An arginine on one strand of PqqD, the bacterial peptide chaperone of pyrroloquinoline quinone biosynthesis, offered a binder two things at once: a positive tip to pair with and a long stem to lie against. Nearby were hydrophobic side chains and a polar loop carrying two more arginines. A 94-residue minibinder was edited against this site, with each candidate made from the best design so far, called the current lead.

Target sequence: MTTPHATPQAIPRLRRGVRCAYDRTRDTDVVLFPEGVLLLNPTASAVLDACDGATSIAAITHTLATEFHGVQATDILDLLTRLAARRVVDLD

Starting binder sequence: MEDWLVRVYVPRRYAERVRERIRRHLEVLQDEDMVAILELPDGKQVLVFAFLEGDYLVIELFVYKEDAERAAEEFKRKLGLEELPVRVTFNPVQ

Predicted starting complex, target first:
């Protein structure tokens, strides 16, 4: 059994049971899911906001590159691979 | 500082009553998959999530370890949950 790897053609979506909100106490976005909690930097938050089940990782990357300085496609692929491994996103 | 989740398990038969109490007594940010804020007596704000899972309305309070017991007690007090058969667990976040 292997963890799926993100590819530019994959179309990510949030798994069922994933909940997101801004935490004023920590001044950061948080994601709650059945196995745990993640604290997100602004780039990661924007990636997850774009995981709508209709937009490829390539398209997400292109959009975020216009909004954030220094965004690399490999960083987004690595992030989404790790999020899939933690059962936060589905890659299909 | 160490992050914890306080989970409050409300039997499903009381879920709508408790959801309505959340709407009435807490600042609700989002209703469908409910997100709210519980303010502690010292002014700290605790993020609250509420969702149905199986036979329970599951409520999660995202807190620092040092605040977990106070947050659980304030949440139960504010919503009048002492009269309901709820279960509370204290869970370190990985």
């Amino acid at each position: 059994m292997t963890t799926p790897h993100a590819t530019p053609q994959a179309i990510p979506r949030l798994r069922r049971g994933v909940r997101c909100a801004y935490d004023r106490t920590r001044d950061t976005d948080v994601v709650l899911f059945p196995e745990g909690v993640l604290l997100l930097n602004p780039t990661a938050s924007a990636v997850l906001d774009a995981c709508d089940g209709a937009t490829s990782i390539a398209a997400i990357t292109h959009t975020l590159a216009t909004e954030f300085h220094g965004v690399q496609a490999t960083d987004i692929l690595d992030l989404l691979t790790r999020l899939a491994a933690r059962r936060v996103v589905d890659l299909d | 500082m160490e992050d914890w989740l306080v989970r409050v398990y409300v039997p499903r038969r009381y879920a709508e009553r408790v959801r309505e109490r959340i709407r009435r007594h807490l600042e609700v940010l989002q209703d469908e998959d409910m997100v709210a804020i519980l303010e502690l007596p010292d002014g700290k704000q605790v993020l609250v999530f509420a969702f149905l899972e199986g036979d329970y309305l599951v409520i999660e309070l995202f807190v620092y370890k040092e605040d977990a017991e106070r947050a659980a007690e304030e949440f139960k007090r504010k919503l009048g949950l002492e009269e309901l058969p709820v279960r509370v667990t204290f869970n370190p976040v990985q």

The structures and the direction of each change in binding were computed predictions, with no measurement to confirm them.

In the starting model, the binder's Phe49 and Phe51 lay against that arginine, target Arg19, and its Glu60 formed a salt bridge with it. The binder's fourth and fifth strands supplied most of the interface, covering the target's hydrophobic Ala21, Val30, Leu32, Val37 and Leu39 and meeting its polar loop at Thr25 and Arg26.

## Candidate 1: L47K

The edit L47K, on the binder's fourth strand, was predicted to be damaging. Leu47 had rested against target Ala21 and Asp23, and with lysine there the binder could not be placed reliably. Although lysine might seem a good partner for aspartate, the result suggested that a nonpolar surface against the alanine mattered more. The starting design remained the current lead.

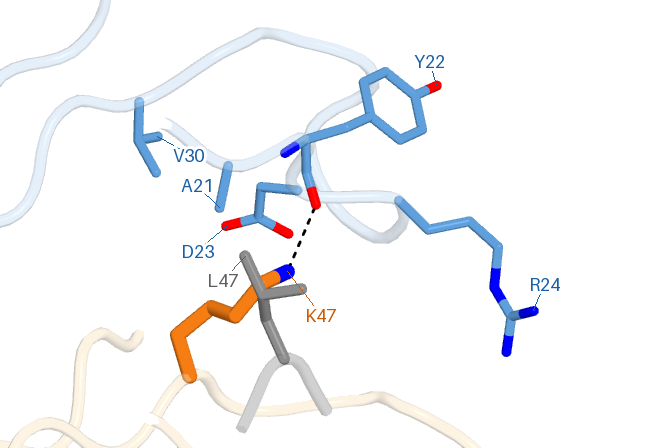
L47K near target Ala21 and Asp23, with the old side chain in gray, the new one in orange and the target's residues in blue. Only one of the repeated predictions is pictured each time, with dashes for its possible hydrogen bonds; the text follows the consensus of the predictions, so the two can differ.

## Candidate 2: L47M and F51W

Together, L47M and F51W on the fourth strand were predicted to be damaging. In the current lead, Leu47 met target Ala21 and Asp23, while Phe51 leaned on target Arg19. Methionine is more flexible than leucine and tryptophan bulkier than phenylalanine, so either could have disturbed the fit. No dependable complex emerged, and the two effects could not be separated.

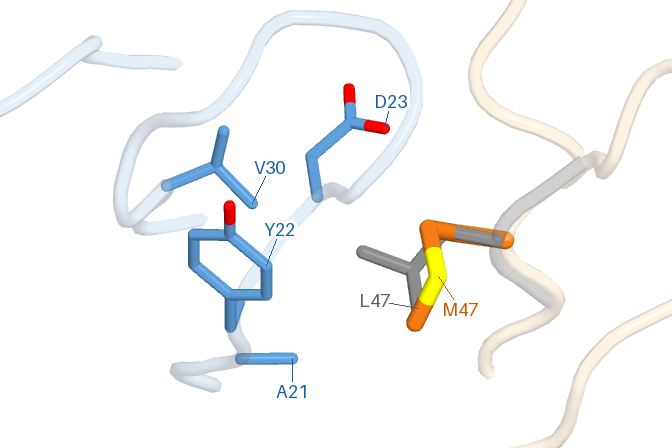
L47M beside target Ala21 and Asp23, with the candidate laid onto the earlier design's pose.

## Candidate 3: Y64D

The prediction for Y64D, on the fifth strand, was that it would be damaging. The binder's Tyr64 had lain against Thr25 and Arg26 in the target loop. Aspartate could in principle attract that arginine, but it gave up the broad face of the ring. Lost packing was a plausible cause, though the new arrangement was too uncertain to show it.

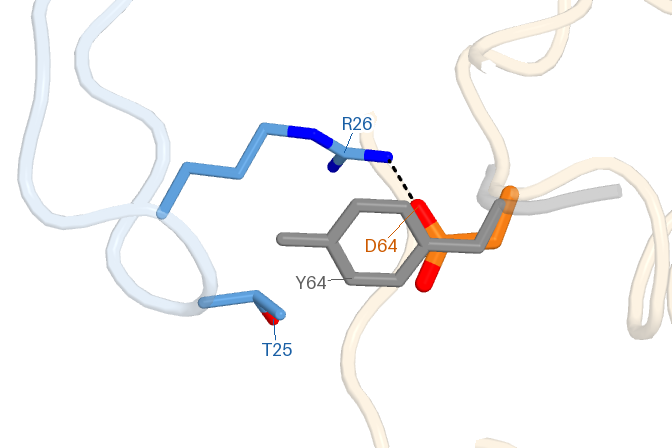
Y64D next to target Thr25 and Arg26.

## Candidate 4: D3E

Lengthening a first-strand side chain with D3E was predicted to be damaging. The binder's Asp3 had formed a salt bridge with target Arg26. Glutamate kept the charge and added one methylene group, so the reach of the acid may have mattered, but there was no trustworthy model in which to check this.

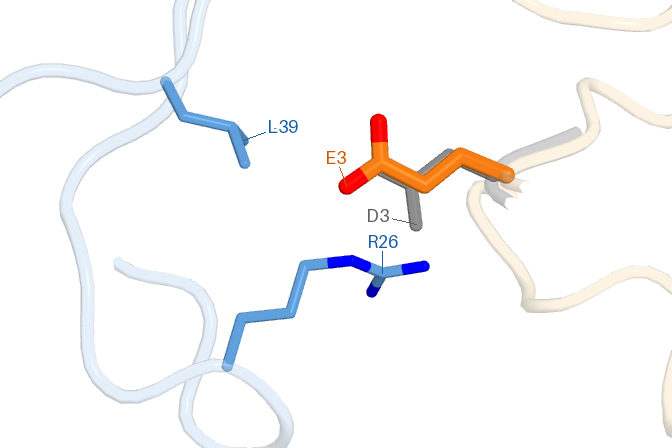
D3E near target Arg26 and Leu39, with the candidate superimposed on the earlier design's pose.

## Candidate 5: F62N

F62N, on the fifth strand, came out as damaging in the prediction. The binder's Phe62 had touched target Val30, Val37 and Leu39 as well as Asp23 and Arg26, spanning hydrophobic and polar parts of the site. Small, polar asparagine was probably unable to cover that surface, and the candidate found no convincing position on the target.

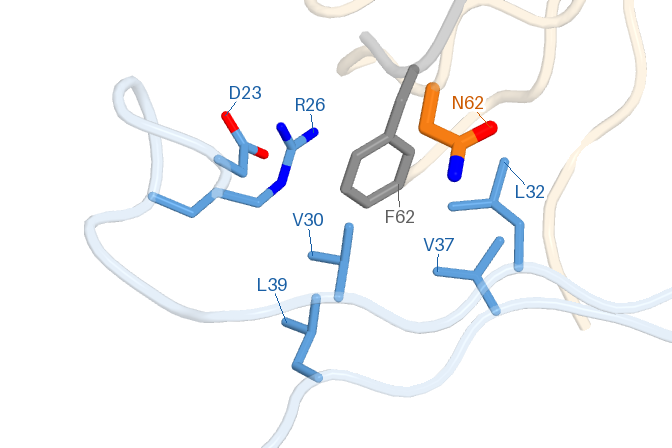
F62N among target Asp23, Arg26, Val30, Val37 and Leu39, overlaid on the earlier design's pose.

## Candidate 6: L47I and Y64D

Combining L47I with Y64D was predicted to be damaging. The edits replaced the binder residues lying against target Ala21 and Asp23 and against target Thr25 and Arg26, and left the placement of the binder unresolved. Because Y64D had been unfavorable alone, this candidate said little about isoleucine at position 47.

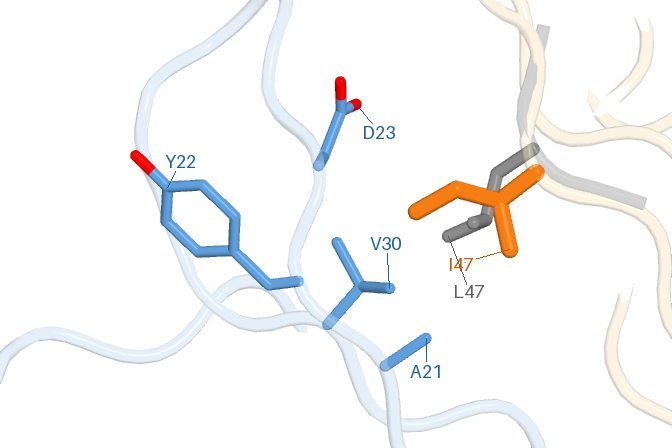
L47I with target Ala21, Tyr22, Asp23 and Val30.

## Candidate 7: L47R

A damaging effect was predicted for L47R. Arginine, like lysine, put a long, positively charged side chain where leucine had covered target Ala21 and Asp23. Its contacts could not be established, but the two results together suggested that the target's nearby acid did not make this a good place for a positive charge.

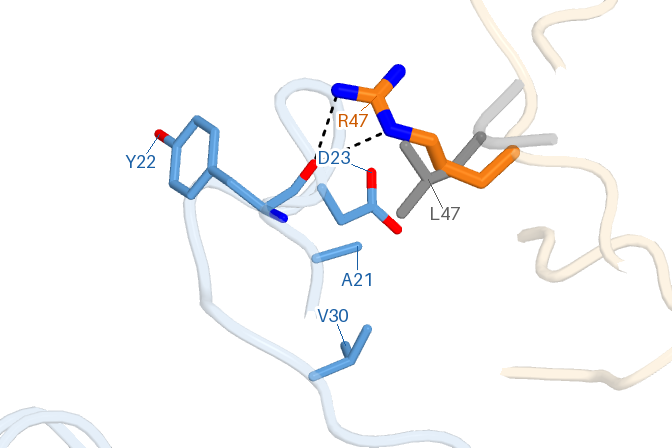
L47R facing target Ala21, Tyr22, Asp23 and Val30.

## Candidate 8: L47V and Y64L

The pair L47V and Y64L was predicted to be damaging. Both positions stayed hydrophobic, but valine had less reach toward target Ala21 and Asp23, and leucine offered no flat ring to target Thr25 and Arg26. Shape may therefore have mattered, although the modelled complex was unreliable and neither edit was tested alone. The starting design was still the current lead.

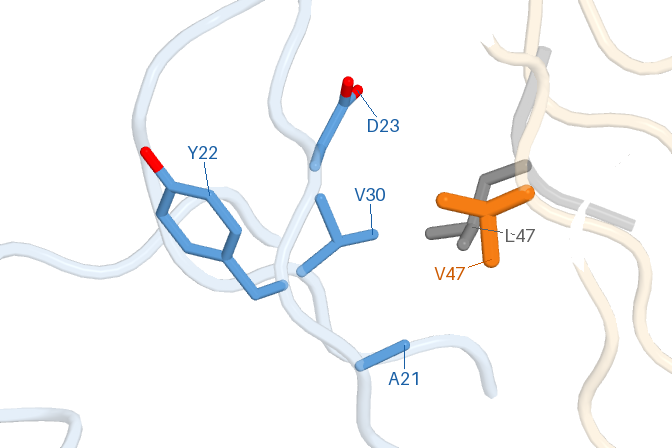
L47V alongside target Ala21, Tyr22, Asp23 and Val30.

## Candidate 9: F49A

F49A, on the fourth strand, was predicted to be strongly advantageous. The binder's Phe49 had contacted target Arg19, Ala21 and Leu32, whereas alanine reached only Leu32. Elsewhere, binder Arg7 gained a hydrogen bond to the backbone of target Glu35, the backbone of binder Ala50 bonded to target Arg19, and binder Phe51 met target Phe33. Binder Leu47 lost its contact with target Ala21.

One reading was that the phenyl ring, in those surroundings, had kept neighboring residues from settling against the target. A side chain can make several contacts and still be a poor fit for the interface as a whole. This candidate became the current lead.

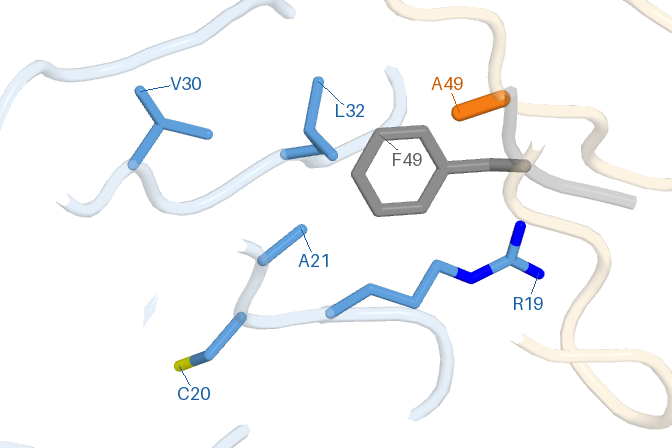
F49A near target Arg19, Ala21 and Leu32.

## Candidate 10: K44L

On the same strand, K44L was predicted to be advantageous. Lys44 had made no lasting contact with the target, and leucine only grazed target Thr25. Nearby, binder Gln45 gained a hydrogen bond to target Arg24, and binder Leu47 regained target Ala21. The benefit may have come from removing a positive charge near the target's arginine-bearing loop. The current lead now carried F49A and K44L.

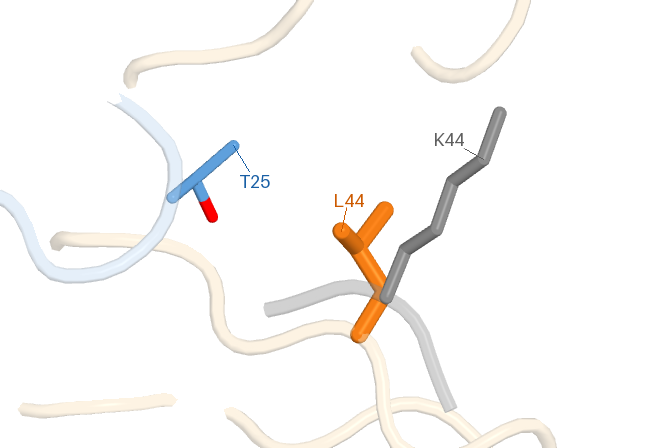
K44L beside target Thr25.

## Candidate 11: F62Q

The prediction marked F62Q as severely damaging. In the current lead, Phe62 sat against target Asp23, Arg26, Val37 and Leu39, and with glutamine no credible complex was obtained. Glutamine is longer than the asparagine tried earlier, yet neither amide could stand in for the ring, which pointed to a need for a large hydrophobic surface here.

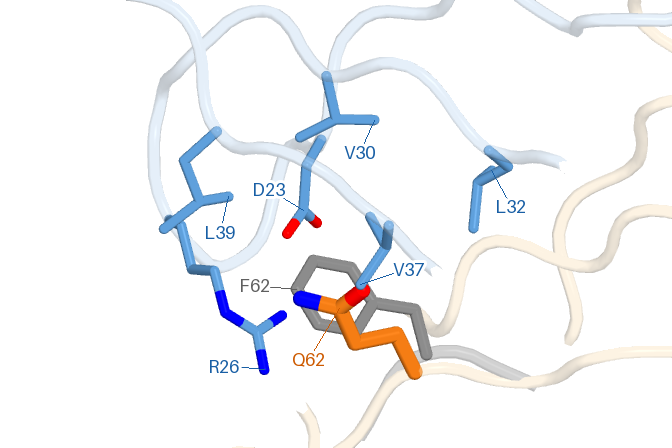
F62Q among target Asp23, Arg26, Val37 and Leu39, with the candidate placed on the earlier design's pose.

## Candidate 12: Q45L

Q45L, on the fourth strand, was predicted to be highly damaging. The binder's Gln45 had made a side-chain hydrogen bond to target Arg24 and a backbone hydrogen bond to target Thr25. Leucine could not supply the first and may have unsettled the second, though the binder's position became too doubtful to tell. A polar side chain appeared better suited to this part of the loop.

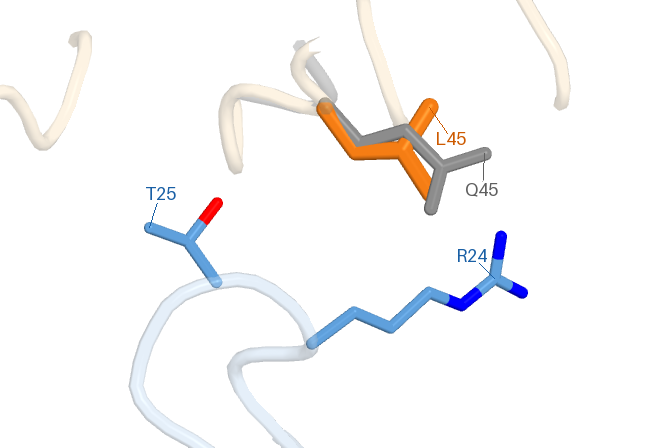
Q45L by target Arg24 and Thr25, superimposed on the earlier design's pose.

## Candidate 13: L44Q

L44Q was predicted to be tolerated, leaving the design about level with the current lead. Glutamine brushed target Thr25 just as leucine had. That a polar and a nonpolar residue served alike supported the idea that the earlier gain came from losing lysine. The current lead kept Leu44.

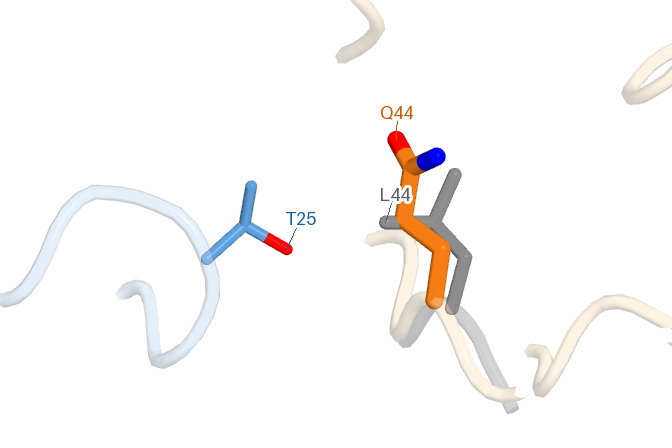
L44Q next to target Thr25.

## Candidate 14: D33N

In a binder loop, D33N was predicted to be severely damaging. Asp33 had lain against target Arg19 and formed a salt bridge with it. Asparagine stayed against the arginine and made a backbone hydrogen bond to it, while binder Phe51 picked up target Gly17. Since the two side chains are nearly the same size, the lost charge was the likeliest cause, and the added contacts evidently did not compensate. Asp33 was retained.

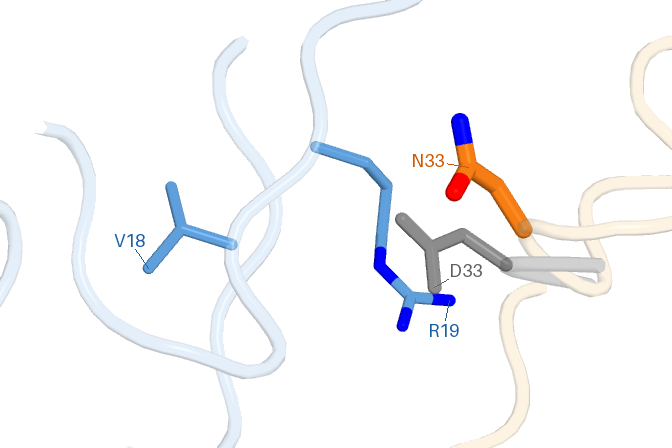
D33N with target Val18 and Arg19.

## Candidate 15: F51D

Placing an acid on the fourth strand with F51D was predicted to be damaging. The binder's Phe51 had covered target Arg19, Leu32, Phe33 and Pro34, whereas aspartate only skimmed Gly17 and Arg19. The salt bridge from binder Asp33 to target Arg19 disappeared, as did the contacts of binder Gln45 with target Arg24 and of binder Glu53 with target Pro34, although binder Ile37 gained one with Arg24. The ring seemed to serve this largely nonpolar patch better than a charge did, and the current lead was unchanged.

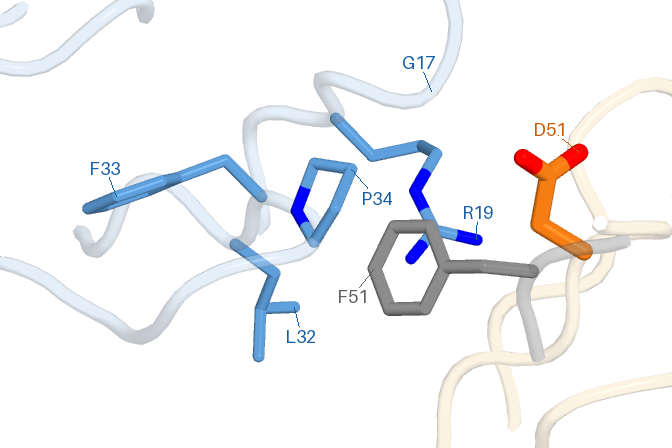
F51D near target Gly17, Arg19, Leu32, Phe33 and Pro34.

## Candidate 16: A49Y and E60M

Made together on the fourth and fifth strands, A49Y and E60M were predicted to be advantageous. Where Ala49 had touched only target Leu32, tyrosine lay against Arg19, Leu32 and Phe33 and formed a hydrogen bond to the backbone of target Gly17. Binder Glu60, by then without its original salt bridge, had only brushed the target from Leu32 to Gly36, and methionine settled against Gly36. Binder Val35 also gained target Leu32. In exchange, binder Gln45 lost its hydrogen bond to target Arg24, and binder Ala50 and Phe51 lost their contacts with target Arg19.

The return of a ring at position 49 argued against reading F49A as a simple demand for a small residue. Tyrosine's hydroxyl may have anchored its ring more favorably, or methionine may have been the better neighbor, but neither edit could be credited alone. Both were carried into the current lead.

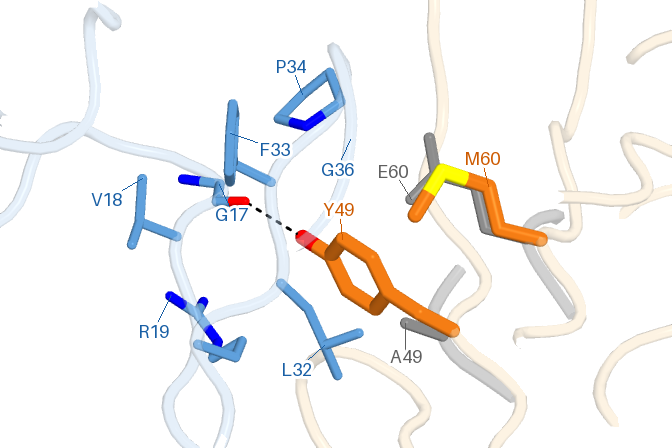
A49Y and E60M with target Gly17, Arg19, Leu32, Phe33 and Gly36.

## Candidate 17: L47G

Removing a side chain with L47G was predicted to be highly damaging. Leu47 had rested on target Ala21, Asp23 and Leu32, and glycine kept no stable contact. Binder Gln30 lost its hydrogen bond to the backbone of target Cys20, and binder Val35 came away from target Arg19 and Leu32, although binder Gln45 regained target Arg24 and binder Phe51 regained Arg19. Glycine probably left a gap in the interface and may also have loosened the strand. The edit was not kept.

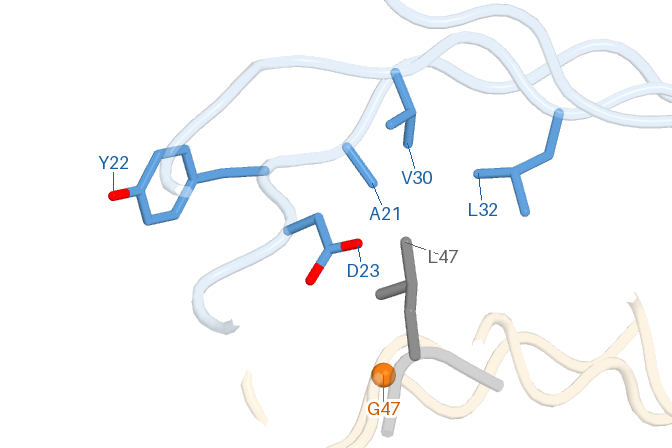
L47G near target Ala21, Asp23 and Leu32.

The best design overall was candidate 16, which differed from the start by K44L, F49Y and E60M. It was predicted to bind far better than the starting design, and its interface was modelled with confidence.

Final binder sequence: MEDWLVRVYVPRRYAERVRERIRRHLEVLQDEDMVAILELPDGLQVLVYAFLEGDYLVIMLFVYKEDAERAAEEFKRKLGLEELPVRVTFNPVQ

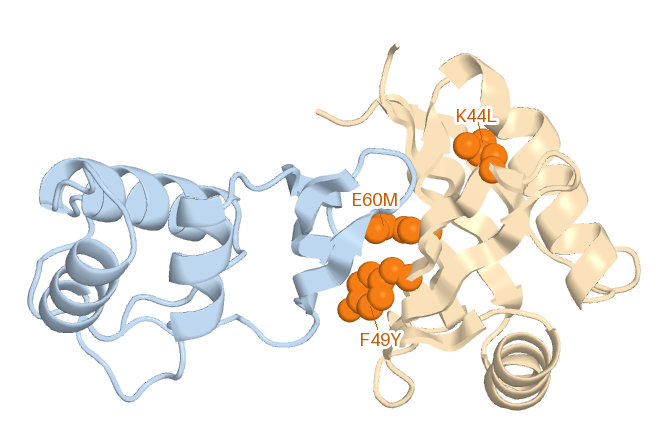
The whole final complex, with the target in pale blue, the binder in pale orange and the side chains that differ from the start as orange spheres.

Taken together, the predictions favored a hydrophobic center built on binder Leu47, over target Ala21, Asp23 and Leu32, and binder Phe62, over target Val37 and Leu39. Around target Arg19 they favored a negative charge at binder position 33, with Phe51 nearby against target Pro34. At binder position 49, alanine did far better than the original phenylalanine, and tyrosine paired with Met60 did better still. Along the target loop from Arg24 to Arg26, they favored the binder's short acid at position 3, glutamine at 45, tyrosine at 64 and an uncharged residue at 44, where leucine and glutamine served about equally.

The predictions weighed against a positive charge or glycine at binder position 47, lysine at 44, leucine at 45, lengthening Asp3 and neutralizing Asp33. They also disfavored trading the rings at 51, 62 and 64 for acids or amides, even where a target arginine lay close enough to look like a partner.